The target was a YciI family protein from Actinomycetes.

Target sequence: MKYLALLAYEPTVWDEASEETRQAYHQAHLDFHKAVAERATLLAGEALADVDAATTMRHVDGQVALTDGPFAETVEQIGGFYLVDAPDLDVMTDLCALLPTAYAIEIRPVVTIEGFES

Starting binder sequence: SPYSVEQIVGAARVGGPRIGEDQVEFALNQLDLDQAEAVAKELAKALARSPEDLEEKLRRYEEVFQKVKARQ

Computed backbone of the complex, before any changes:
């Protein structure tokens, strides 16, 4: 089953981290990649730019409206994601537990739509 | 090496702009030297924010590779 893991954290988690702490975060990501390769399949993973690079589009009274920033202002902000094909949620949560403990990780199953399967 | 090339590059990609040269040096030290220079180029491509930044990162990460090579 495909799961999307959204990696959210306060910007200071990385920005104000010591070099030792940044290395520990990097190590946690390495360990996650290794564990996913052993128990699952990594389909995609990318870092996102900071939220000051975000643009939010809405339709207001039939018109496109653009605002700078994310659609929701939150303390923890999405900094990256993983898309993983894992056997079940238990395996997916075991894998995500390897990621930095400072992260909030939203794990969501990807729905399969008949006729658009890949 | 405890990690494959794909694991090293993938972890760096999701780290993105947060990955510094010390993390690149650590990652290259996990590889055989015959692969490490090519992976330094892959890391520069994965972490670059612009074409100008790519040229700078290619140069800097080649220097990191030479540092790793000199220690081994």
């Amino acid at each position: 089953m495909k799961y999307l893991a959204l990696l959210a954290y306060e910007p200071t988690v990385w920005d104000e981290a010591s070099e030792e702490t940044r290395q520990a975060y990097h190590q946690a990501h390495l360990d996650f990649h290794k564990a996913v390769a052993e128990r699952a399949t990594l389909l995609a993973g990318e870092a996102l730019a900071d939220v000051d690079a975000a643009t939010t589009m809405r339709h207001v009274d039939g018109q496109v409206a653009l605002t700078d920033g994310p659609f929701a202002e939150t303390v923890e902000q999405i900094g990256g994601f993983y898309l993983v094909d894992a056997p079940d949620l238990d395996v997916m949560t075991d894998l995500c537990a390897l990621l930095p403990t400072a992260y909030a990780i939203e794990i969501r199953p990807v729905v399969t739509i008949e006729g658009f399967e890949s | 090496s405890p990690y494959s090339v794909e694991q090293i590059v993938g972890a760096a990609r999701v780290g993105g702009p947060r990955i510094g040269e010390d993390q690149v040096e650590f990652a290259l030290n996990q590889l055989d030297l015959d692969q490490a220079e090519a992976v330094a180029k892959e890391l520069a491509k994965a972490l670059a924010r612009s074409p100008e930044d790519l040229e700078e990162k290619l140069r800097r990460y080649e220097e990191v590779f030479q540092k790793v090579k000199a220690r081994q």

All structures and changes in binding described here were computed, and none was tested by experiment.

## Design 1: P2A and F26S

Substituting P2A and F26S in the binder lowered predicted affinity, so the starting design remained the running best. Pro2 had made a backbone hydrogen bond to target Lys34, and Phe26 had rested against target Gln23 and Leu30. Serine probably could not replace the ring's nonpolar surface, although the variant had no reliable pose to show this.

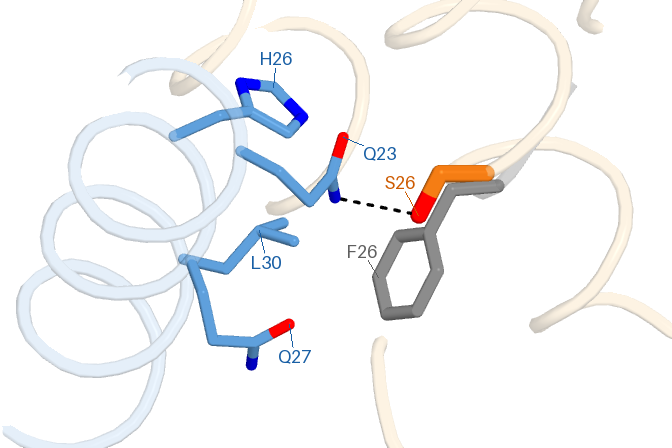
F26S near target Gln23 and Leu30, with the old side chain in gray, the new one in orange and target residues in blue. These views use one predicted model apiece and draw its polar contacts as dashes; only those that persist from model to model count as bonds in the text.

## Design 2: V14L and D22S

Predicted affinity also fell with V14L and D22S. Val14, in the binder's first helix, had fitted against target Gly45, Glu46 and Tyr82, while Asp22 lay near the like-charged target Glu19. The new contacts were uncertain, but a poor fit of leucine may have outweighed any relief of repulsion.

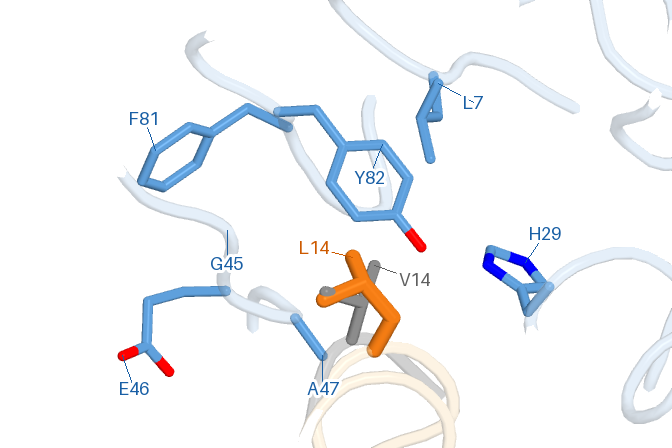
V14L beside target Gly45, Glu46 and Tyr82.

## Design 3: R13N and V14N

Together, R13N and V14N caused a large fall in predicted affinity. Binder Arg13 had contacted target Glu46 and shared a backbone-to-backbone hydrogen bond with target Ala47. Shortening it, or placing a polar amide in the site of Val14, could have been responsible.

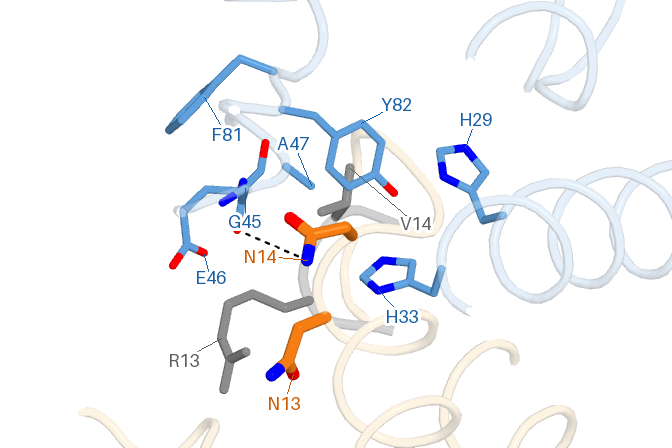
R13N and V14N with target Glu46, Ala47 and Tyr82.

## Design 4: A11D and D22E

With A11D and D22E, predicted affinity fell steeply. Ala11, in the first helix, had nestled against target His29, Leu30 and His33, where a charged aspartate was probably costly to bury. Glutamate at binder position 22 also retained the negative charge that had faced target Glu19.

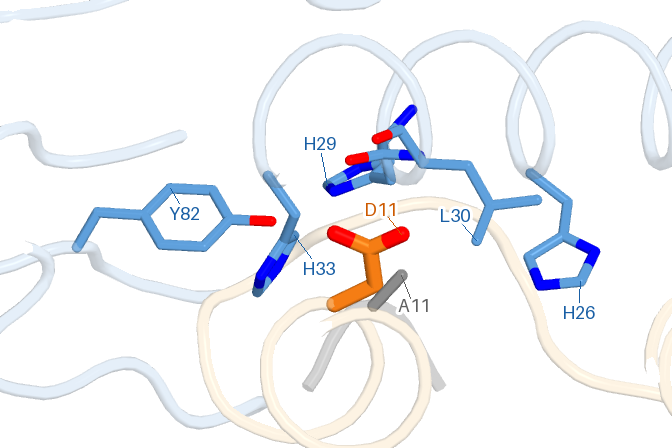
A11D, overlaid on the earlier pose, among target His29, Leu30 and His33.

## Design 5: V14F and I19F

The V14F and I19F design had lower predicted affinity than the running best. Binder Ile19 had reached target His26 from the loop after the first helix. A ring may have been too bulky for the site of Val14 against target Gly45, but no dependable pose distinguished the two effects.

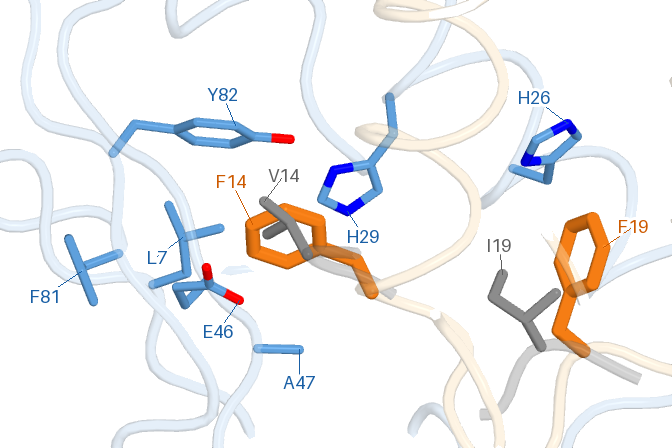
V14F and I19F near target His26, Glu46 and Tyr82.

## Design 6: Q7A and G10N

Pairing Q7A with G10N reduced predicted affinity. Binder Gln7 had lain along target His33 and Lys34, and the Gly10 backbone had hydrogen-bonded to that histidine. Alanine may have given up useful packing, or asparagine may have crowded a close approach.

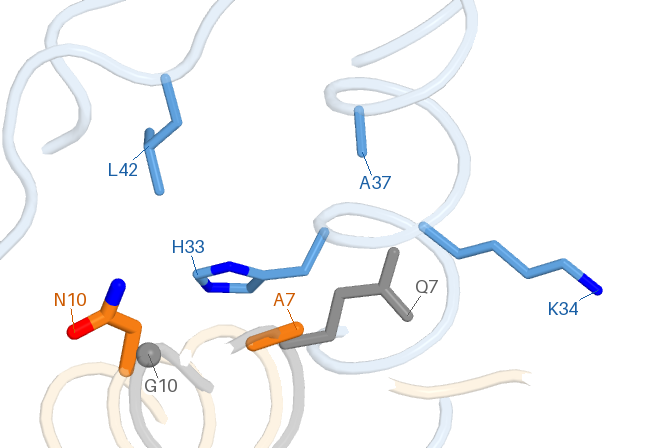
Q7A and G10N beside target His33 and Lys34.

## Design 7: Y3L and A27Y

Predicted affinity declined after Y3L and A27Y. Binder Tyr3 had hydrogen-bonded to target Gln27 and Asp31 and covered Leu30 and Lys34, whereas binder Ala27 only grazed target His26. Either losing a ring at position 3 or adding one at position 27 could have disturbed the fit.

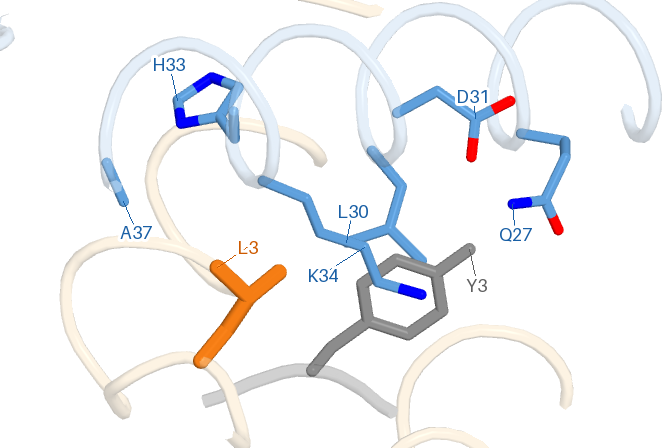
Y3L with target Gln27, Leu30, Asp31 and Lys34.

## Design 8: R18G and Q23F

R18G and Q23F left predicted affinity essentially unchanged and were not kept. In the binder's loop, Arg18 had contacted target Tyr9 and Trp14, hydrogen-bonded with Tyr9, Arg22 and the Leu48 backbone, and formed a salt bridge with Asp50. Glycine merely brushed target Arg22. Binder Phe23 still met target His26 but lost the glutamine's hydrogen bonds to target Glu19 and Gln23. These polar contacts perhaps contributed little, unless the new ring compensated.

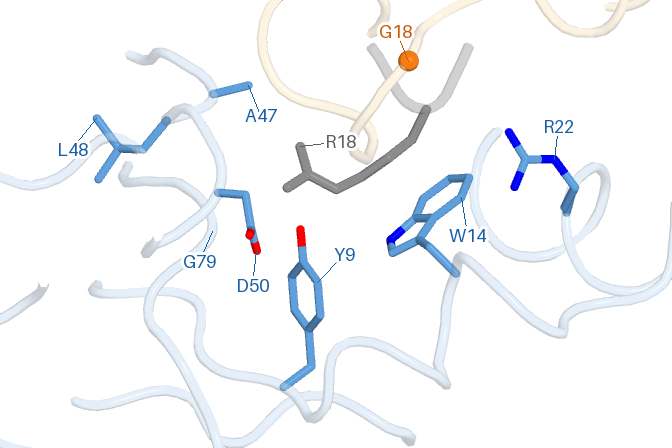
R18G near target Tyr9, Trp14, Arg22 and Asp50.

## Design 9: A11E and G16M

A sharp drop in predicted affinity followed A11E and G16M. Binder Gly16 had scarcely reached target Ala47, and the variant could not be placed reliably. As in design 4, an acid may have been unsuited to the close packing of Ala11 against target Leu30 and His33.

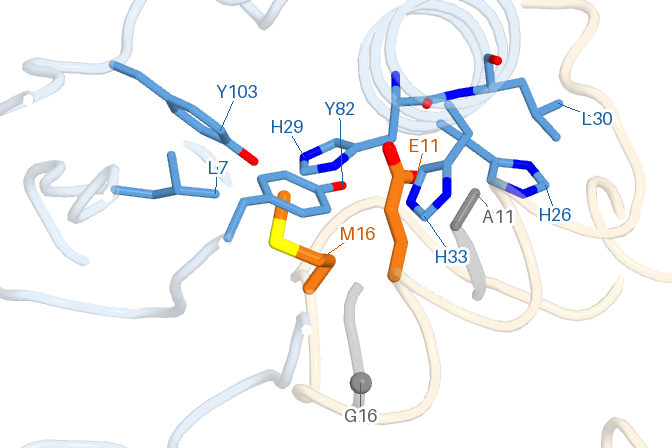
A11E and G16M, overlaid on the earlier pose, with target His29, Leu30 and His33.

## Design 10: Y3F and R18K

Predicted affinity held roughly level with Y3F and R18K, and neither was carried forward. Phe3 kept the packing against target Leu30 and Lys34 without the hydroxyl's hydrogen bonds, while Lys18 found no stable partner. Elsewhere, binder Arg13 and Asp22 gained salt bridges to target Glu46 and Arg22, respectively, and Pro17 met target Trp14. Asp22 left target Glu19, and Ile19 left target His26. These gains and losses may have cancelled.

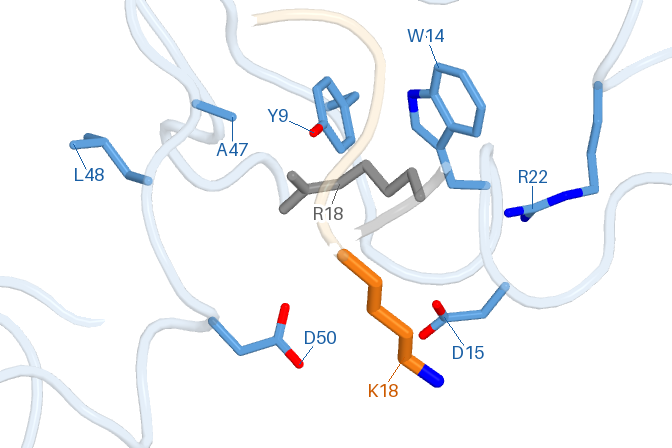
R18K beside target Tyr9, Trp14 and Asp50.

## Design 11: A11L and V14I

A11L with V14I greatly lowered predicted affinity. Both substitutions kept nonpolar character but enlarged side chains already in contact, Ala11 with target Leu30 and Val14 with target Tyr82. This suggested that space was limited at one or both sites.

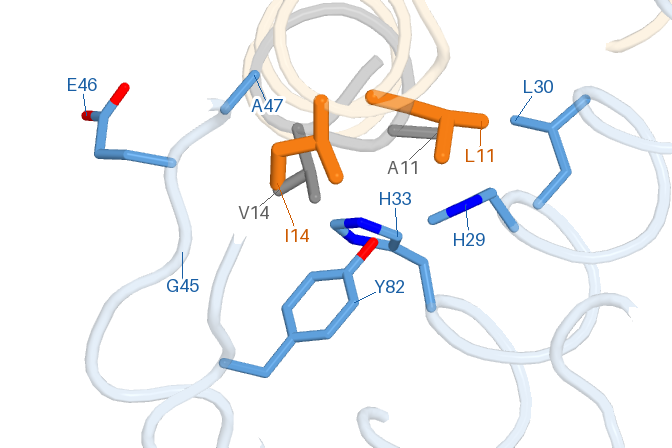
A11L and V14I among target Leu30, His33, Gly45 and Tyr82.

## Design 12: G10N and A11F

Predicted affinity fell when G10N was combined with A11F. The backbones of both original binder residues had hydrogen-bonded to target His33, and larger side chains plausibly held the helix away. The contacts did not explain why this fall was milder than in design 11.

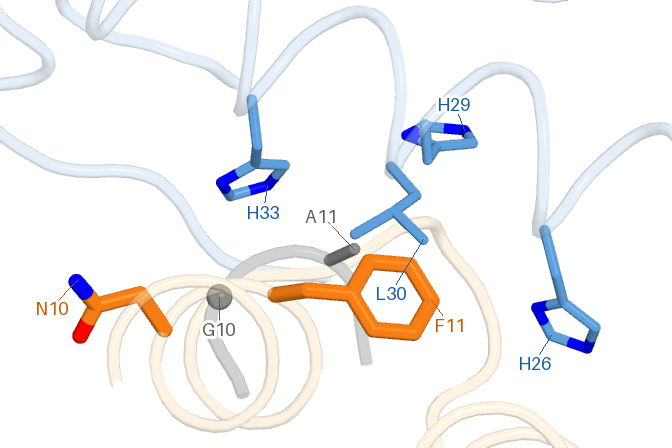
G10N and A11F near target His29, Leu30 and His33.

## Design 13: R18E and F26I

The design carrying R18E and F26I lost predicted affinity. Glutamate reversed the charge that had paired with target Asp50, and isoleucine removed the ring lying on target Gln23 and Leu30. Since other designs had tolerated losing Arg18, new repulsion or the missing ring seemed likelier causes.

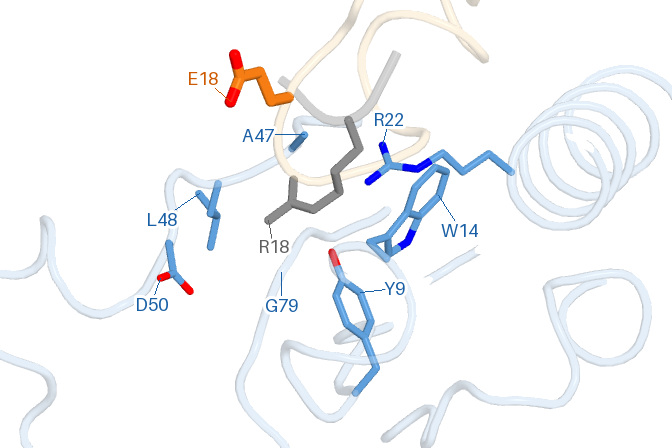
R18E with target Tyr9, Trp14 and Asp50.

## Design 14: Q7R and G16S

Q7R and G16S sent predicted affinity far below that of the running best. Arginine added positive charge where Gln7 had adjoined target Lys34, and serine may have restricted the binder's loop. Without a trustworthy pose, both explanations remained tentative.

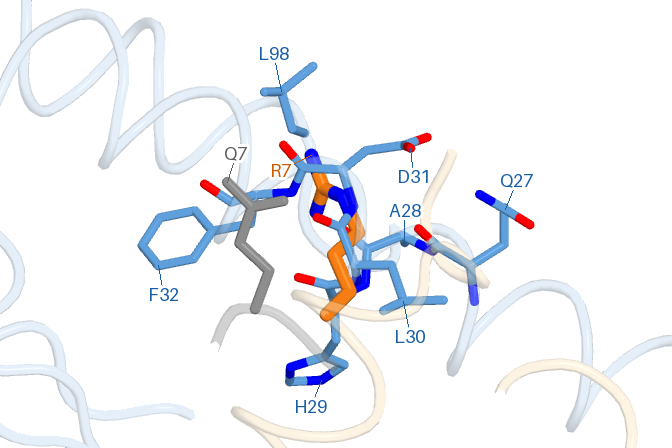
Q7R, overlaid on the earlier pose, near target Gln27, Leu30 and Asp31.

## Design 15: I8V and R13M

Predicted affinity dropped markedly with I8V and R13M. Binder Ile8 had made only marginal contact with target Leu30, and methionine could in principle preserve the backbone bond from Arg13 to target Ala47. Lost attraction to target Glu46 may have mattered, but the size of the fall was unexplained.

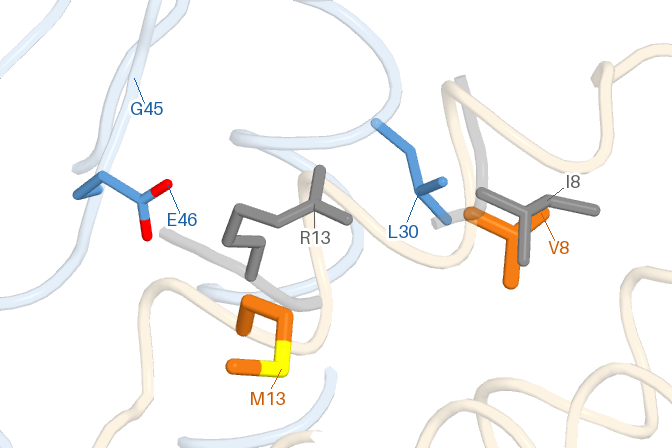
I8V and R13M with target Leu30, Gly45 and Glu46.

## Design 16: Y3Q and A11E

Combining Y3Q with A11E produced another large fall in predicted affinity. Glutamine removed the ring that had covered target Leu30 and Lys34, and glutamate again introduced a charge that probably suited the site of Ala11 poorly.

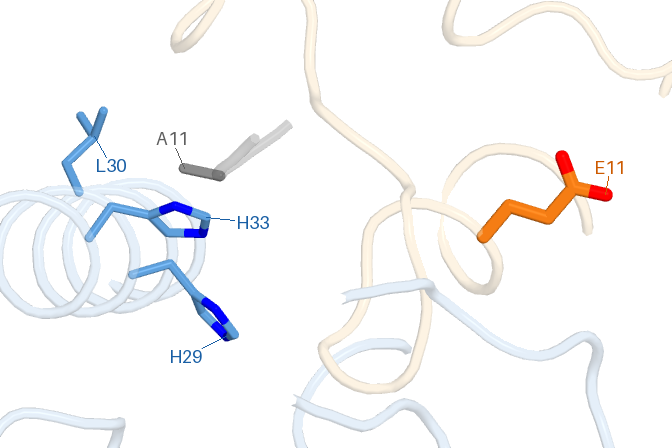
A11E, overlaid on the earlier pose, beside target His29, Leu30 and His33.

## Design 17: G10H and A11N

With G10H and A11N, predicted affinity was much lower. Both small binder residues next to target His33 gave way to larger polar ones, consistent with a need for close approach, although neither substitution was tested alone.

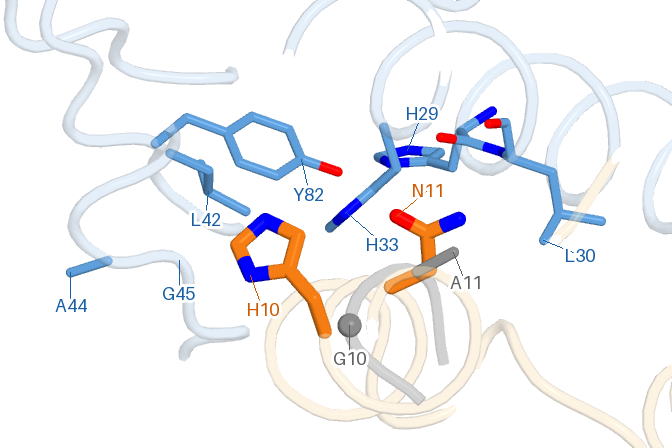
G10H and A11N, overlaid on the earlier pose, with target His29, Leu30 and His33.

## Design 18: R18H and D22L

R18H and D22L raised predicted affinity, and this design became the running best. Binder His18 kept the hydrogen bonds to target Tyr9 and Arg22 and the packing against Trp14, but lost the links to Leu48 and Asp50. Leu22, in the second helix, contacted target Glu19 without a like charge. Relief of repulsion may have helped, although design 2 had also removed that charge, alongside V14L, without a net gain.

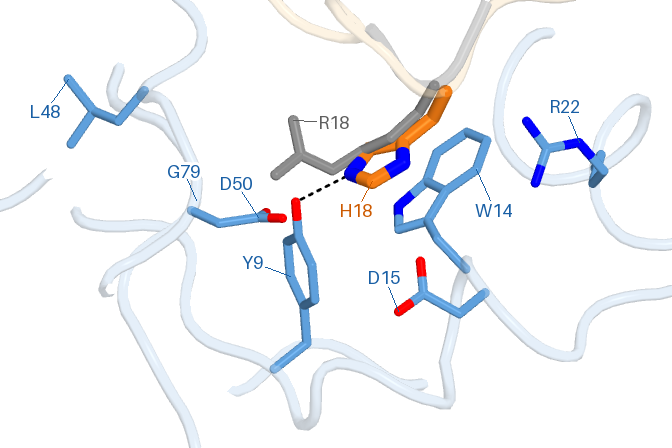
R18H near target Tyr9, Trp14 and Arg22.

## Design 19: G15L and I19F

When G15L and I19F were added to design 18, predicted affinity rose substantially, and both were kept. Gly15 had hardly contacted target Ala47, whereas Leu15 reached from the first helix to target Trp14, His26 and His29. Phe19 preserved the contact with target His26, which binder Phe26 now joined. Tyr3 lost its hydrogen bond to target Gln27, and Arg13 its packing against target Glu46. Nonpolar coverage of the target's rings probably outweighed these losses, though neither substitution was isolated.

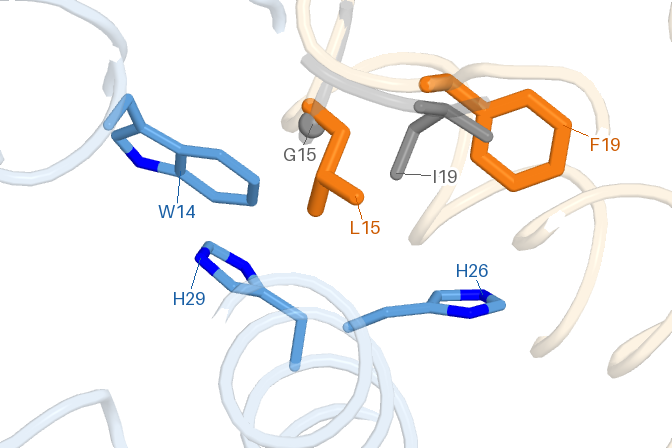
G15L and I19F with target Trp14, His26 and His29.

## Preferences of the target

Design 19 was the best overall. It carried G15L, R18H, I19F and D22L, with a confidently modelled interface and far higher predicted affinity than the start.

Final binder sequence: SPYSVEQIVGAARVLGPHFGELQVEFALNQLDLDQAEAVAKELAKALARSPEDLEEKLRRYEEVFQKVKARQ

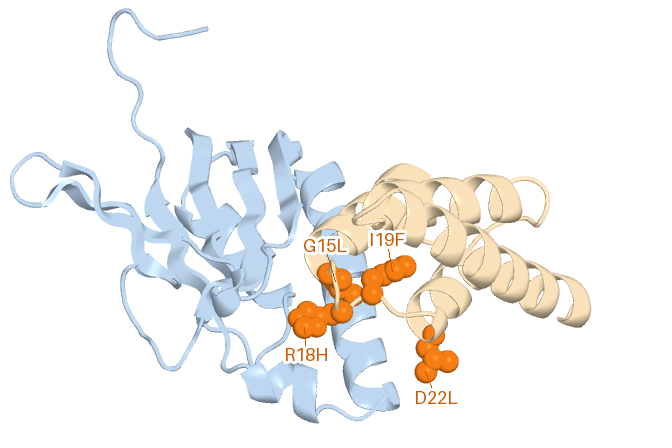
The whole final complex, with the target in pale blue, the binder in pale orange and side chains that differ from the start as orange spheres.

The predictions favored a first helix with small residues at positions 10 and 11 beside target His33, valine at 14 against target Gly45, Glu46 and Tyr82, and leucine at 15 against target Trp14, His26 and His29. Binder Phe19 and Phe26 added aromatic packing around target His26. A ring at position 3 and Gln7 covered target Lys34, while the Arg13 backbone paired with target Ala47. Histidine at 18, facing target Tyr9 and Trp14, was favored together with uncharged leucine at 22 beside target Glu19.

The predictions disfavored designs that enlarged or charged binder Ala11, replaced Gly10, Arg13, Val14 or Gly16, or removed the ring at position 3 or 26. Because substitutions always came in pairs, these preferences remained inferences, the best supported being to keep Ala11 small.